Editing a nanobody against a bacterial PDZ domain-containing protein

The starting design was a nanobody modelled against a PDZ domain-containing protein from Pseudomonadota. All structures and effects on binding described here were computed by prediction, and none was measured in a laboratory.

Target: MSGSGGGGGGGGGAADWDISCDTLVIETQLTSPNAAVIAGIQVNDVLPVESRQMNGMTVVVVVHNGQVAGGLAAPQLQRLRECMNAGTDYEAKVLSKSNGQVRVSVRPVSL

Starting nanobody: QVQLQESGGGLVQAGGSLRLSCAASGSISSFAYRGWYRQAPGKQREFVAISRARVTKYAGSVKGRFTISRDNAKNTVYLQMNSLEPEDTAVYYCNVKIGTTNYWGQGTQVTVSA

Predicted structure:
């Protein structure tokens, strides 16, 4: 129980299991897809992910030509919000489009 | 369909600063690639800086001295050049990449005297 040694192997922070913002990837389906907007979207398109204020709430959405194509909902959504607030930008690559449904892979913007 | 116009070049003494501007015509996605390249006499055009959203990358020779930024409302990308050296003398070109298409400005001369 002595604290004086300073923990030769006991450094805590490196053991955090939080996903790094630059490795966070989410595969999901757009929620509430806007039919008019998604009509102009094709498989392999890469679209911005943005935070938008809607009715006093911050929501995370996928945007095409400045218009909301649909929202994002996933178990990792809170982590995504934290990473976006911390300054990481995300993009959504369209994986499939069928029967008014759009599936995307969300990942950090890269060069 | 996209036209780029550089400005802000000129003659400056070593250790000085310049800010280059690149105004674009037409609407450009915030996620398009925007960059700066330069070409010294007798040399090939070389990479200086590139950005996409808030992600940036710099050539090793300018890292820490140059900063790329943009103003989306003005449809303009900037290159802030500090601690200029004679080796930075070149024509500086703005670049925008949309899909597979590259758009280039006509260039602006930067001359750094010893």
């Amino acid at each position: 129980m002595s604290g004086s040694g300073g923990g030769g192997g006991g450094g805590g922070g490196a053991a955090d299991w939080d996903i790094s913002c630059d490795t966070l990837v989410i595969e999901t389906q757009l929620t509430s897809p806007n039919a008019a907007v998604i009509a102009g979207i094709q498989v392999n398109d890469v679209l911005p992910v943005e935070s938008r204020q809607m009715n006093g709430m911050t929501v995370v959405v996928v945007v095409h030509n400045g218009q909301v194509a649909g929202g994002l909902a996933a178990p990792q959504l809170q982590r995504l919000r934290e990473c976006m607030n911390a300054g990481t930008d995300y993009e959504a690559k369209v994986l499939s489009k069928s029967n008014g449904q759009v599936r995307v892979s969300v990942r950090p913007v890269s060069l | 369909q996209v036209q780029l116009q550089e400005s802000g070049g000129g003659l400056v003494q070593a250790g000085g600063s310049l800010r280059l501007s690149c105004a674009a015509s037409g609407s450009i996605s915030s996620f398009a690639y925007r960059g700066w390249y330069r070409q010294a006499p007798g040399k090939q055009r070389e990479f200086v800086a590139i950005s996409r959203a808030r992600v940036t990358k710099y050539a090793g020779s300018v890292k820490g001295r140059f900063t790329i930024s943009r103003d989306n409302a003005k449809n303009t990308v900037y290159l802030q050049m500090n601690s200029l050296e004679p080796e930075d003398t070149a024509v500086y070109y703005c670049n925008v990449k949309i899909g597979t298409t590259n758009y280039w400005g006509q260039g602006t001369q930067v001359t750094v005297s010893a």

Residues are numbered sequentially along each chain, without an antibody numbering scheme. The nanobody sat on two loops. In CDR1, F31 lay against target P48, E91 and V109, and Y33 against L111. In CDR2, R52 and R54 formed salt bridges with target E91 and D89, respectively, while I50, A53 and V55 gathered around target V109 and L111. Each candidate was made by editing the baseline, the best design up to that point.

Candidate 1 carried Y33→T, K97→R and G99→R. Y33 had rested on target L111, while K97 and G99, in CDR3, had no lasting contact. Predicted binding was improved, and this became the baseline. R99 formed a salt bridge with target D45 and a hydrogen bond to the G40 backbone, the likeliest source of the gain. R97 stayed unengaged, T33 only grazed target L111, and the binder's R52 now leaned on that leucine.

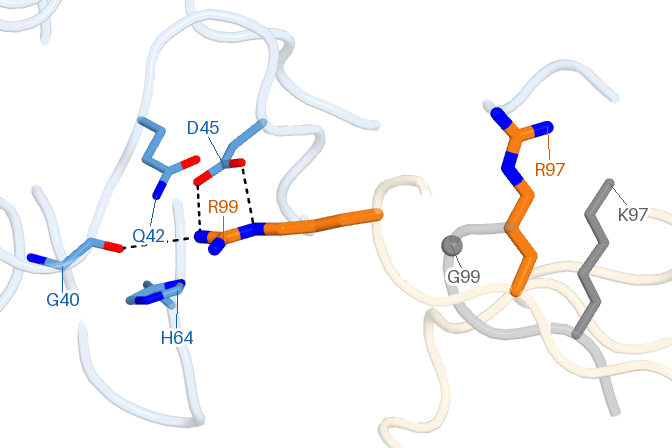
G99→R and K97→R near target G40, Q42 and D45, with old side chains gray, new ones orange and target residues blue. Throughout, dashed lines are the polar contacts of just the one model drawn; the description keeps to bonds found in a majority of the models.

Candidate 2 combined A53→D, R54→G and K57→R. A53 and R54 had both met target D89, and in the baseline K57 touched L111 and hydrogen-bonded to its backbone. The modelled interface deteriorated sharply. No reliable pose emerged, perhaps because D89 lost its positive partner and gained a negative neighbour.

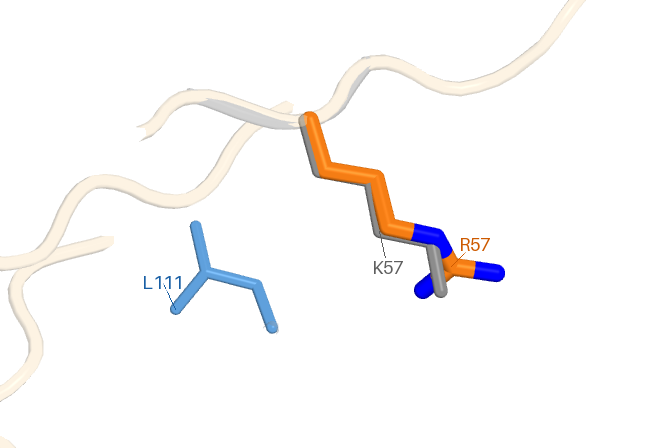
K57→R beside target L111, overlaid on the baseline pose.

Candidate 3 introduced R34→M, R99→L and N102→D. Only R99 had engaged the target, at G40 and D45. Predicted affinity was lower. None of the new residues made steady contact, although the binder's A53 reached target V109. Leucine offers neither charge nor a side-chain hydrogen bond, which probably explained the loss.

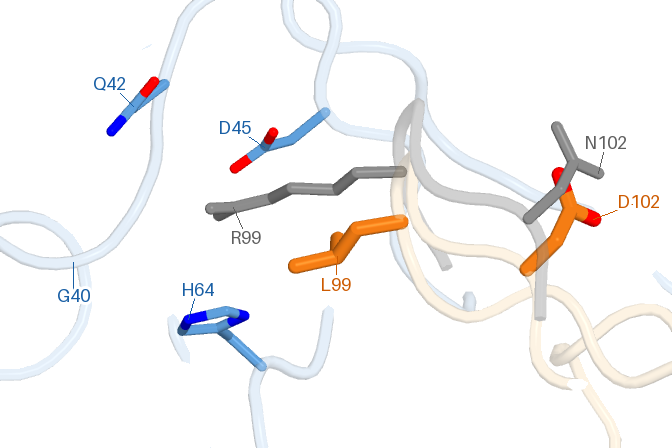
R99→L and N102→D near target G40, Q42 and D45.

Candidate 4 paired V55→L with R99→G. V55 had nestled against target V109 and L111, and R99 had held G40 and D45. It underperformed in silico. L55 also reached target S110 and binder R54 bonded to the G87 backbone, but these additions apparently did not offset losing R99's bonds and R52's contact with target L111.

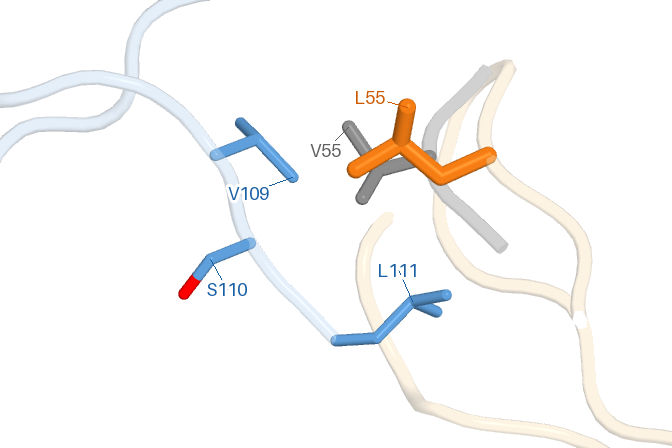
V55→L among target V109, S110 and L111.

Candidate 5 brought F31→W, S51→R and R54→Y. F31 had covered target P48, E91 and V109, S51 had brushed L111, and R54 had paired with D89. Predicted binding was greatly reduced. The model found no dependable pose. Tyrosine cannot replace a salt bridge, though the bulky R51 may also have interfered.

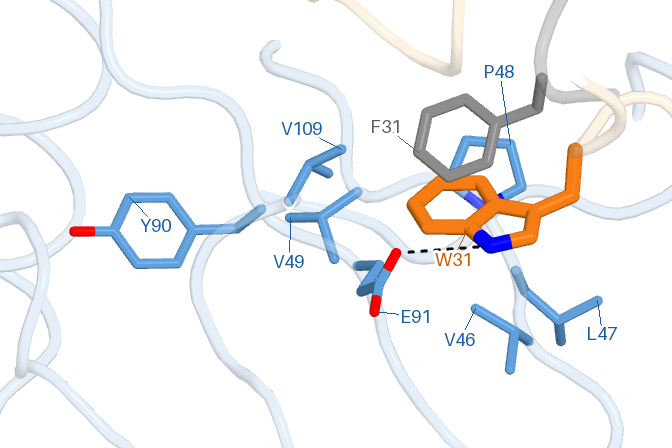
F31→W beside target P48, Y90, E91 and V109.

Candidate 6 contained T33→Y, V55→L and R99→G. T33 had skimmed target L111, V55 had met V109 and L111, and R99 had bound G40 and D45. Predicted affinity fell steeply. The pose became uncertain, and only Y33 distinguished this design from candidate 4. Since the starting design accommodated Y33, tyrosine and the larger L55 may together have crowded target L111.

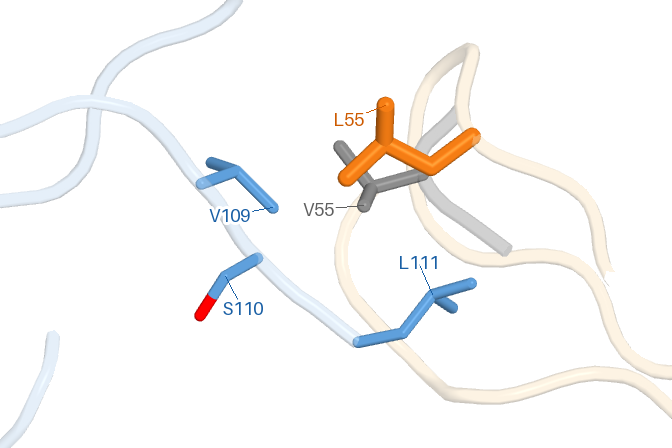
V55→L next to target V109, S110 and L111.

Candidate 7 joined R52→N to K57→T. R52 had paired with target E91, lain along V109 and L111, and bonded to the S110 backbone; K57 had held L111. It badly underperformed in silico. No placement was convincing, plausibly because asparagine lacks the length and charge to span that site.

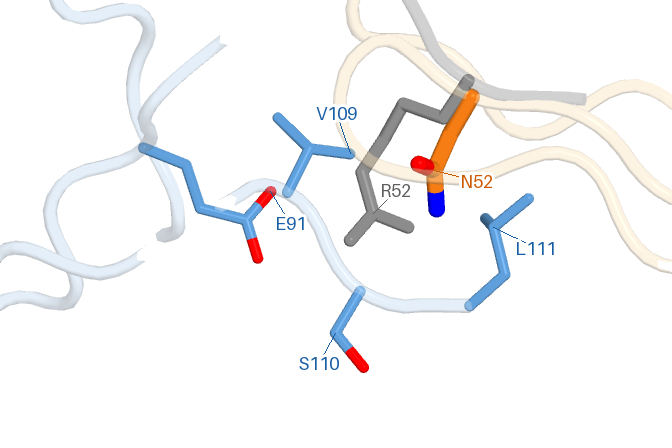
R52→N near target E91, V109, S110 and L111, overlaid on the baseline pose.

Candidate 8 tested F31→I and V55→F. Both original residues had touched target V109, with F31 also meeting P48 and E91, and V55 meeting L111. The modelled interface deteriorated severely. Without a trustworthy pose the cause stayed open, but an aromatic ring may have been too large at position 55.

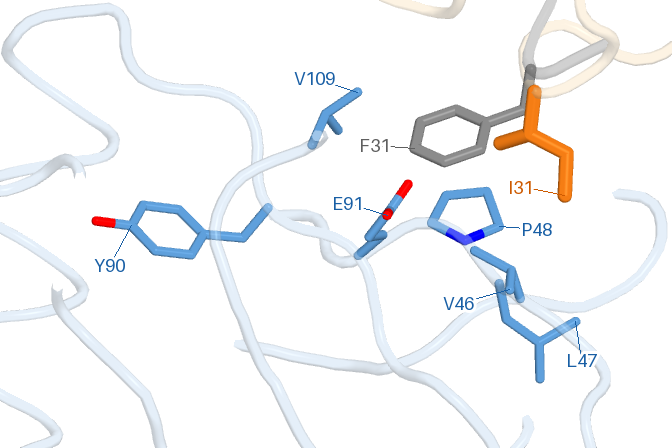
F31→I near target P48, E91 and V109, overlaid on the baseline pose.

Candidate 9 carried R54→D and K57→S, at residues that had bonded to target D89 and L111, respectively. Predicted binding was strongly reduced. The nanobody had no clear placement, consistent with an attraction to D89 turning into repulsion between acids.

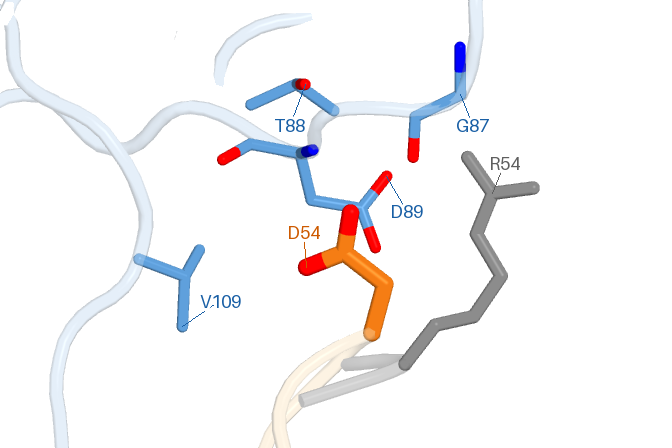
R54→D near target G87, D89 and V109, overlaid on the baseline pose.

Candidate 10 combined F31→I, T33→E and S51→D. F31 had lain over target P48, E91 and V109, while T33 and S51 were at the fringe of L111. Predicted affinity was much lower. No firm pose remained. Carboxylates are costly to bury, and the new ones may have sat poorly beside that leucine.

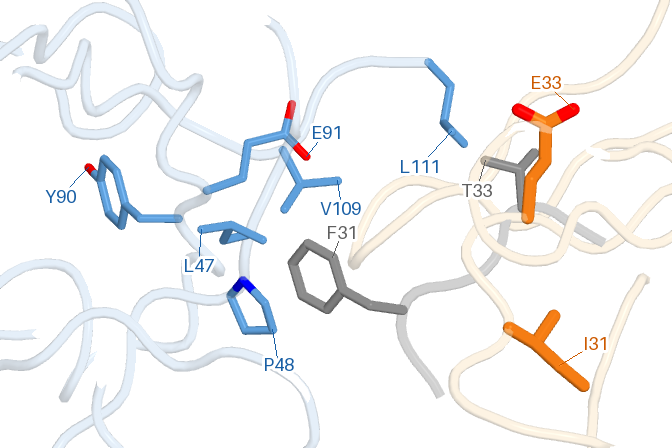
F31→I and T33→E near target P48, E91, V109 and L111, overlaid on the baseline pose.

Candidate 11 made the edits R54→P and R99→G, at the arginines paired with target D89 and D45. It underperformed by a wide margin in silico. The pose was unresolved, whereas candidate 4 had kept one with G99. Suspicion therefore fell on proline, which has neither a charge nor a backbone hydrogen to donate.

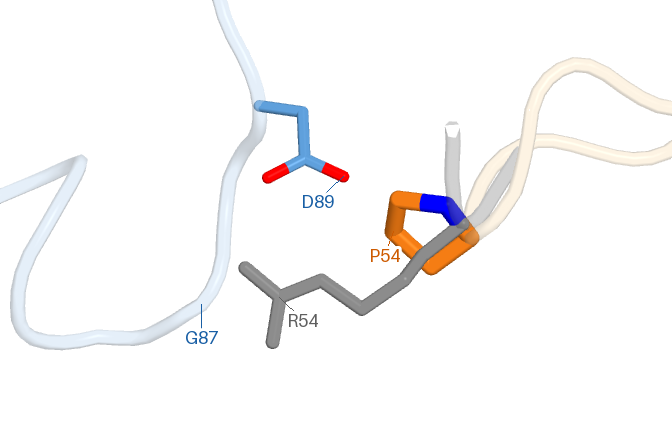
R54→P beside target G87 and D89, overlaid on the baseline pose.

Candidate 12 introduced F31→M, T33→V and R99→K. F31 had touched target P48, E91 and V109, T33 had grazed L111, and R99 had bound G40 and D45. Predicted binding was reduced. M31 kept the phenylalanine's partners, but V33 and K99 made no lasting contact, and binder R52 left target L111. Charge alone seemed insufficient at position 99, where arginine offers more reach and more hydrogen-bond donors.

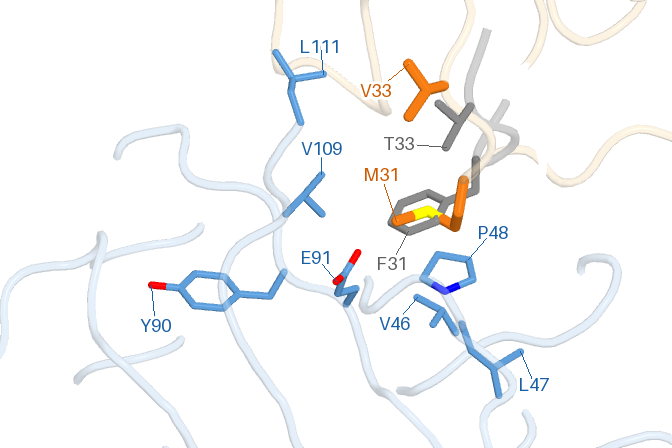
F31→M and T33→V near target P48, E91, V109 and L111.

Candidate 13 paired F31→E with V55→W. The old residues had flanked target V109, with F31 also against P48 and E91, and V55 against L111. The modelled interface deteriorated markedly. No credible pose was found. Repulsion from target E91 and crowding by tryptophan were both plausible causes.

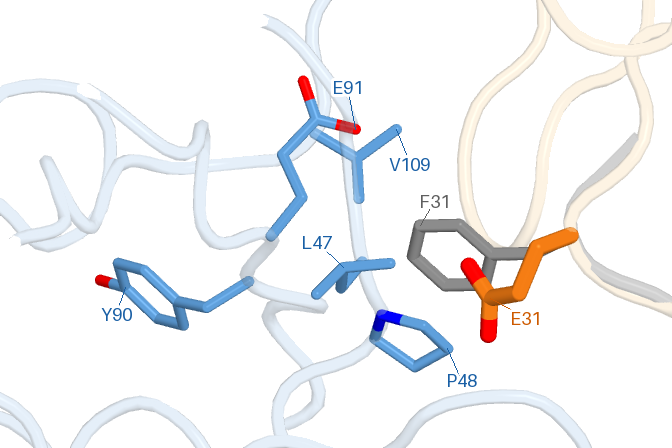
F31→E near target P48, E91 and V109, overlaid on the baseline pose.

Candidate 14 contained F31→W and S51→T. F31 had rested on target P48, E91 and V109, and S51 had just reached L111. It outperformed the baseline in silico and replaced it. W31 kept those partners and added target Y90, while T51 remained marginal, so the broader ring probably helped. This also suggested that tryptophan had not been the problem in candidate 5.

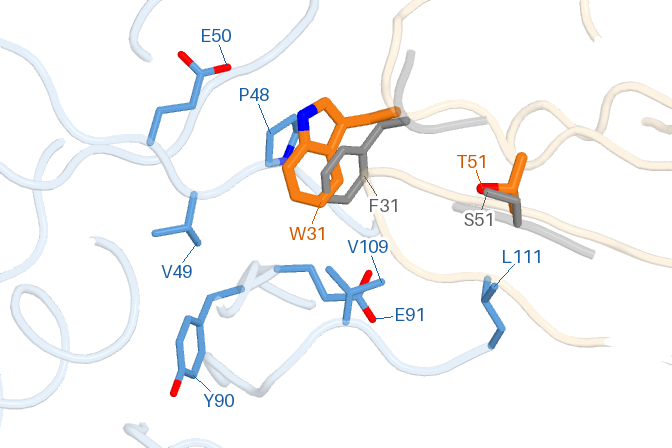
F31→W and S51→T near target P48, Y90, E91, V109 and L111.

Candidate 15 tested T33→V and I50→A. I50 had pressed against target L111, which T33 only brushed. Predicted affinity was far lower. V33 now met L111 and binder W31 reached target L47, but A50 scarcely touched L111, and binder R52 lost its hold on target S110 and L111. Shrinking the isoleucine probably removed support from this part of the interface.

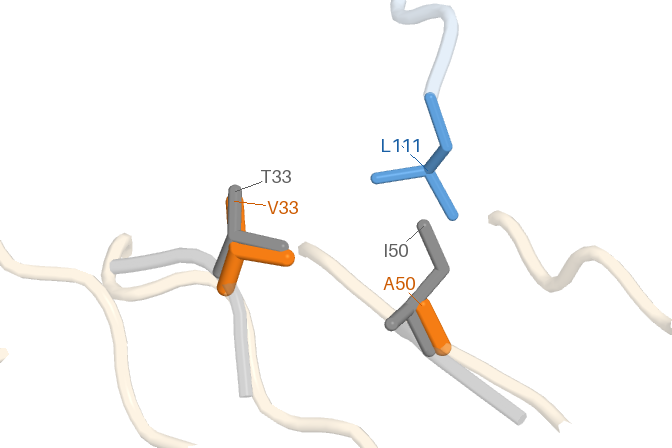
T33→V and I50→A around target L111.

Candidate 16 brought W31→V and N102→D. W31 had spread over target P48, Y90, E91 and V109, while N102 had no steady contact. The modelled interface improved, making this the baseline. V31 settled against target V46, L47 and P48, and D102 stayed unengaged. The binder's A53 gained target V109, while its K57 released L111. Valine may have suited this neighbouring nonpolar patch, although neither edit was tested alone.

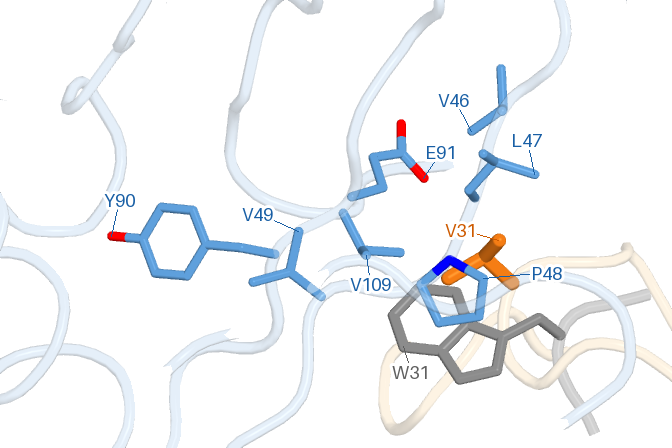
W31→V beside target V46, L47, P48, Y90, E91 and V109.

Candidate 17 combined S30→G and T56→Y, at residues that only lightly touched target P48 and L111, respectively. Predicted binding was drastically reduced. No reliable pose remained, which such faint contacts did not explain; altered loop shapes were one possibility.

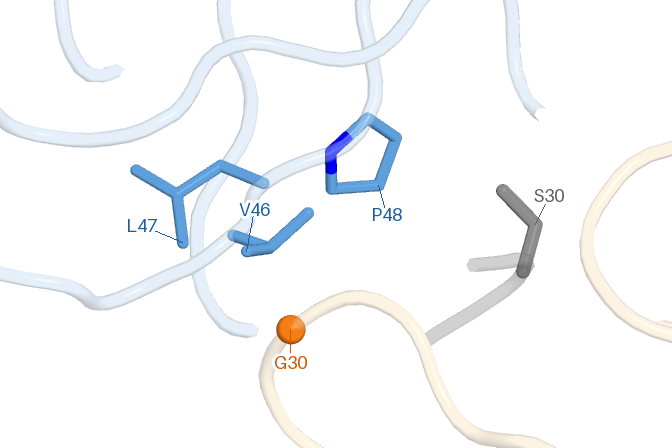
S30→G near target V46, L47 and P48, overlaid on the baseline pose.

Candidate 18 carried S29→P, R52→K and R54→G. S29 had grazed target P48, R52 had engaged E91 and V109 through L111, and R54 had held G87 and D89. It underperformed heavily in silico. The model could not place it with confidence, probably because both CDR2 arginines were gone.

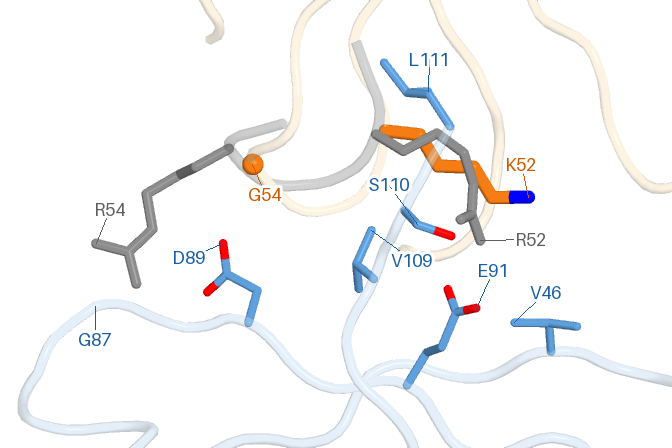
R52→K and R54→G near target G87, D89, E91 and S110, overlaid on the baseline pose.

Candidate 16 was the best design overall, with a confidently modelled interface and much higher predicted affinity than the start. Its net edits were F31→V, Y33→T, S51→T, K97→R, G99→R and N102→D.

Final nanobody: QVQLQESGGGLVQAGGSLRLSCAASGSISSVATRGWYRQAPGKQREFVAITRARVTKYAGSVKGRFTISRDNAKNTVYLQMNSLEPEDTAVYYCNVRIRTTDYWGQGTQVTVSA

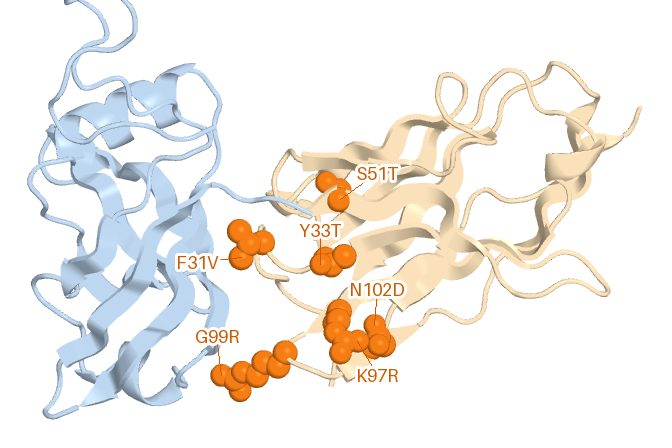
The final complex, with the target pale blue, the binder pale orange and side chains differing from the start as orange spheres.

Against this target, the predictions favored arginines that paired with an acid while also bonding to nearby backbone: binder R52 with target E91 and S110, R54 with D89 and G87, and R99 with D45 and G40. They also favored nonpolar cover for target V109 and L111 from binder I50, A53 and V55, with small residues at 33 and 51. Position 31 did best with a hydrophobic side chain, either tryptophan reaching target Y90 or valine against V46, L47 and P48.

The predictions disfavored replacing any of those arginines, even with lysine, as well as shrinking I50, placing aromatics at 55, or adding acids near target D89, E91 and L111. Because edits always came in groups, these preferences remained inferences about individual positions.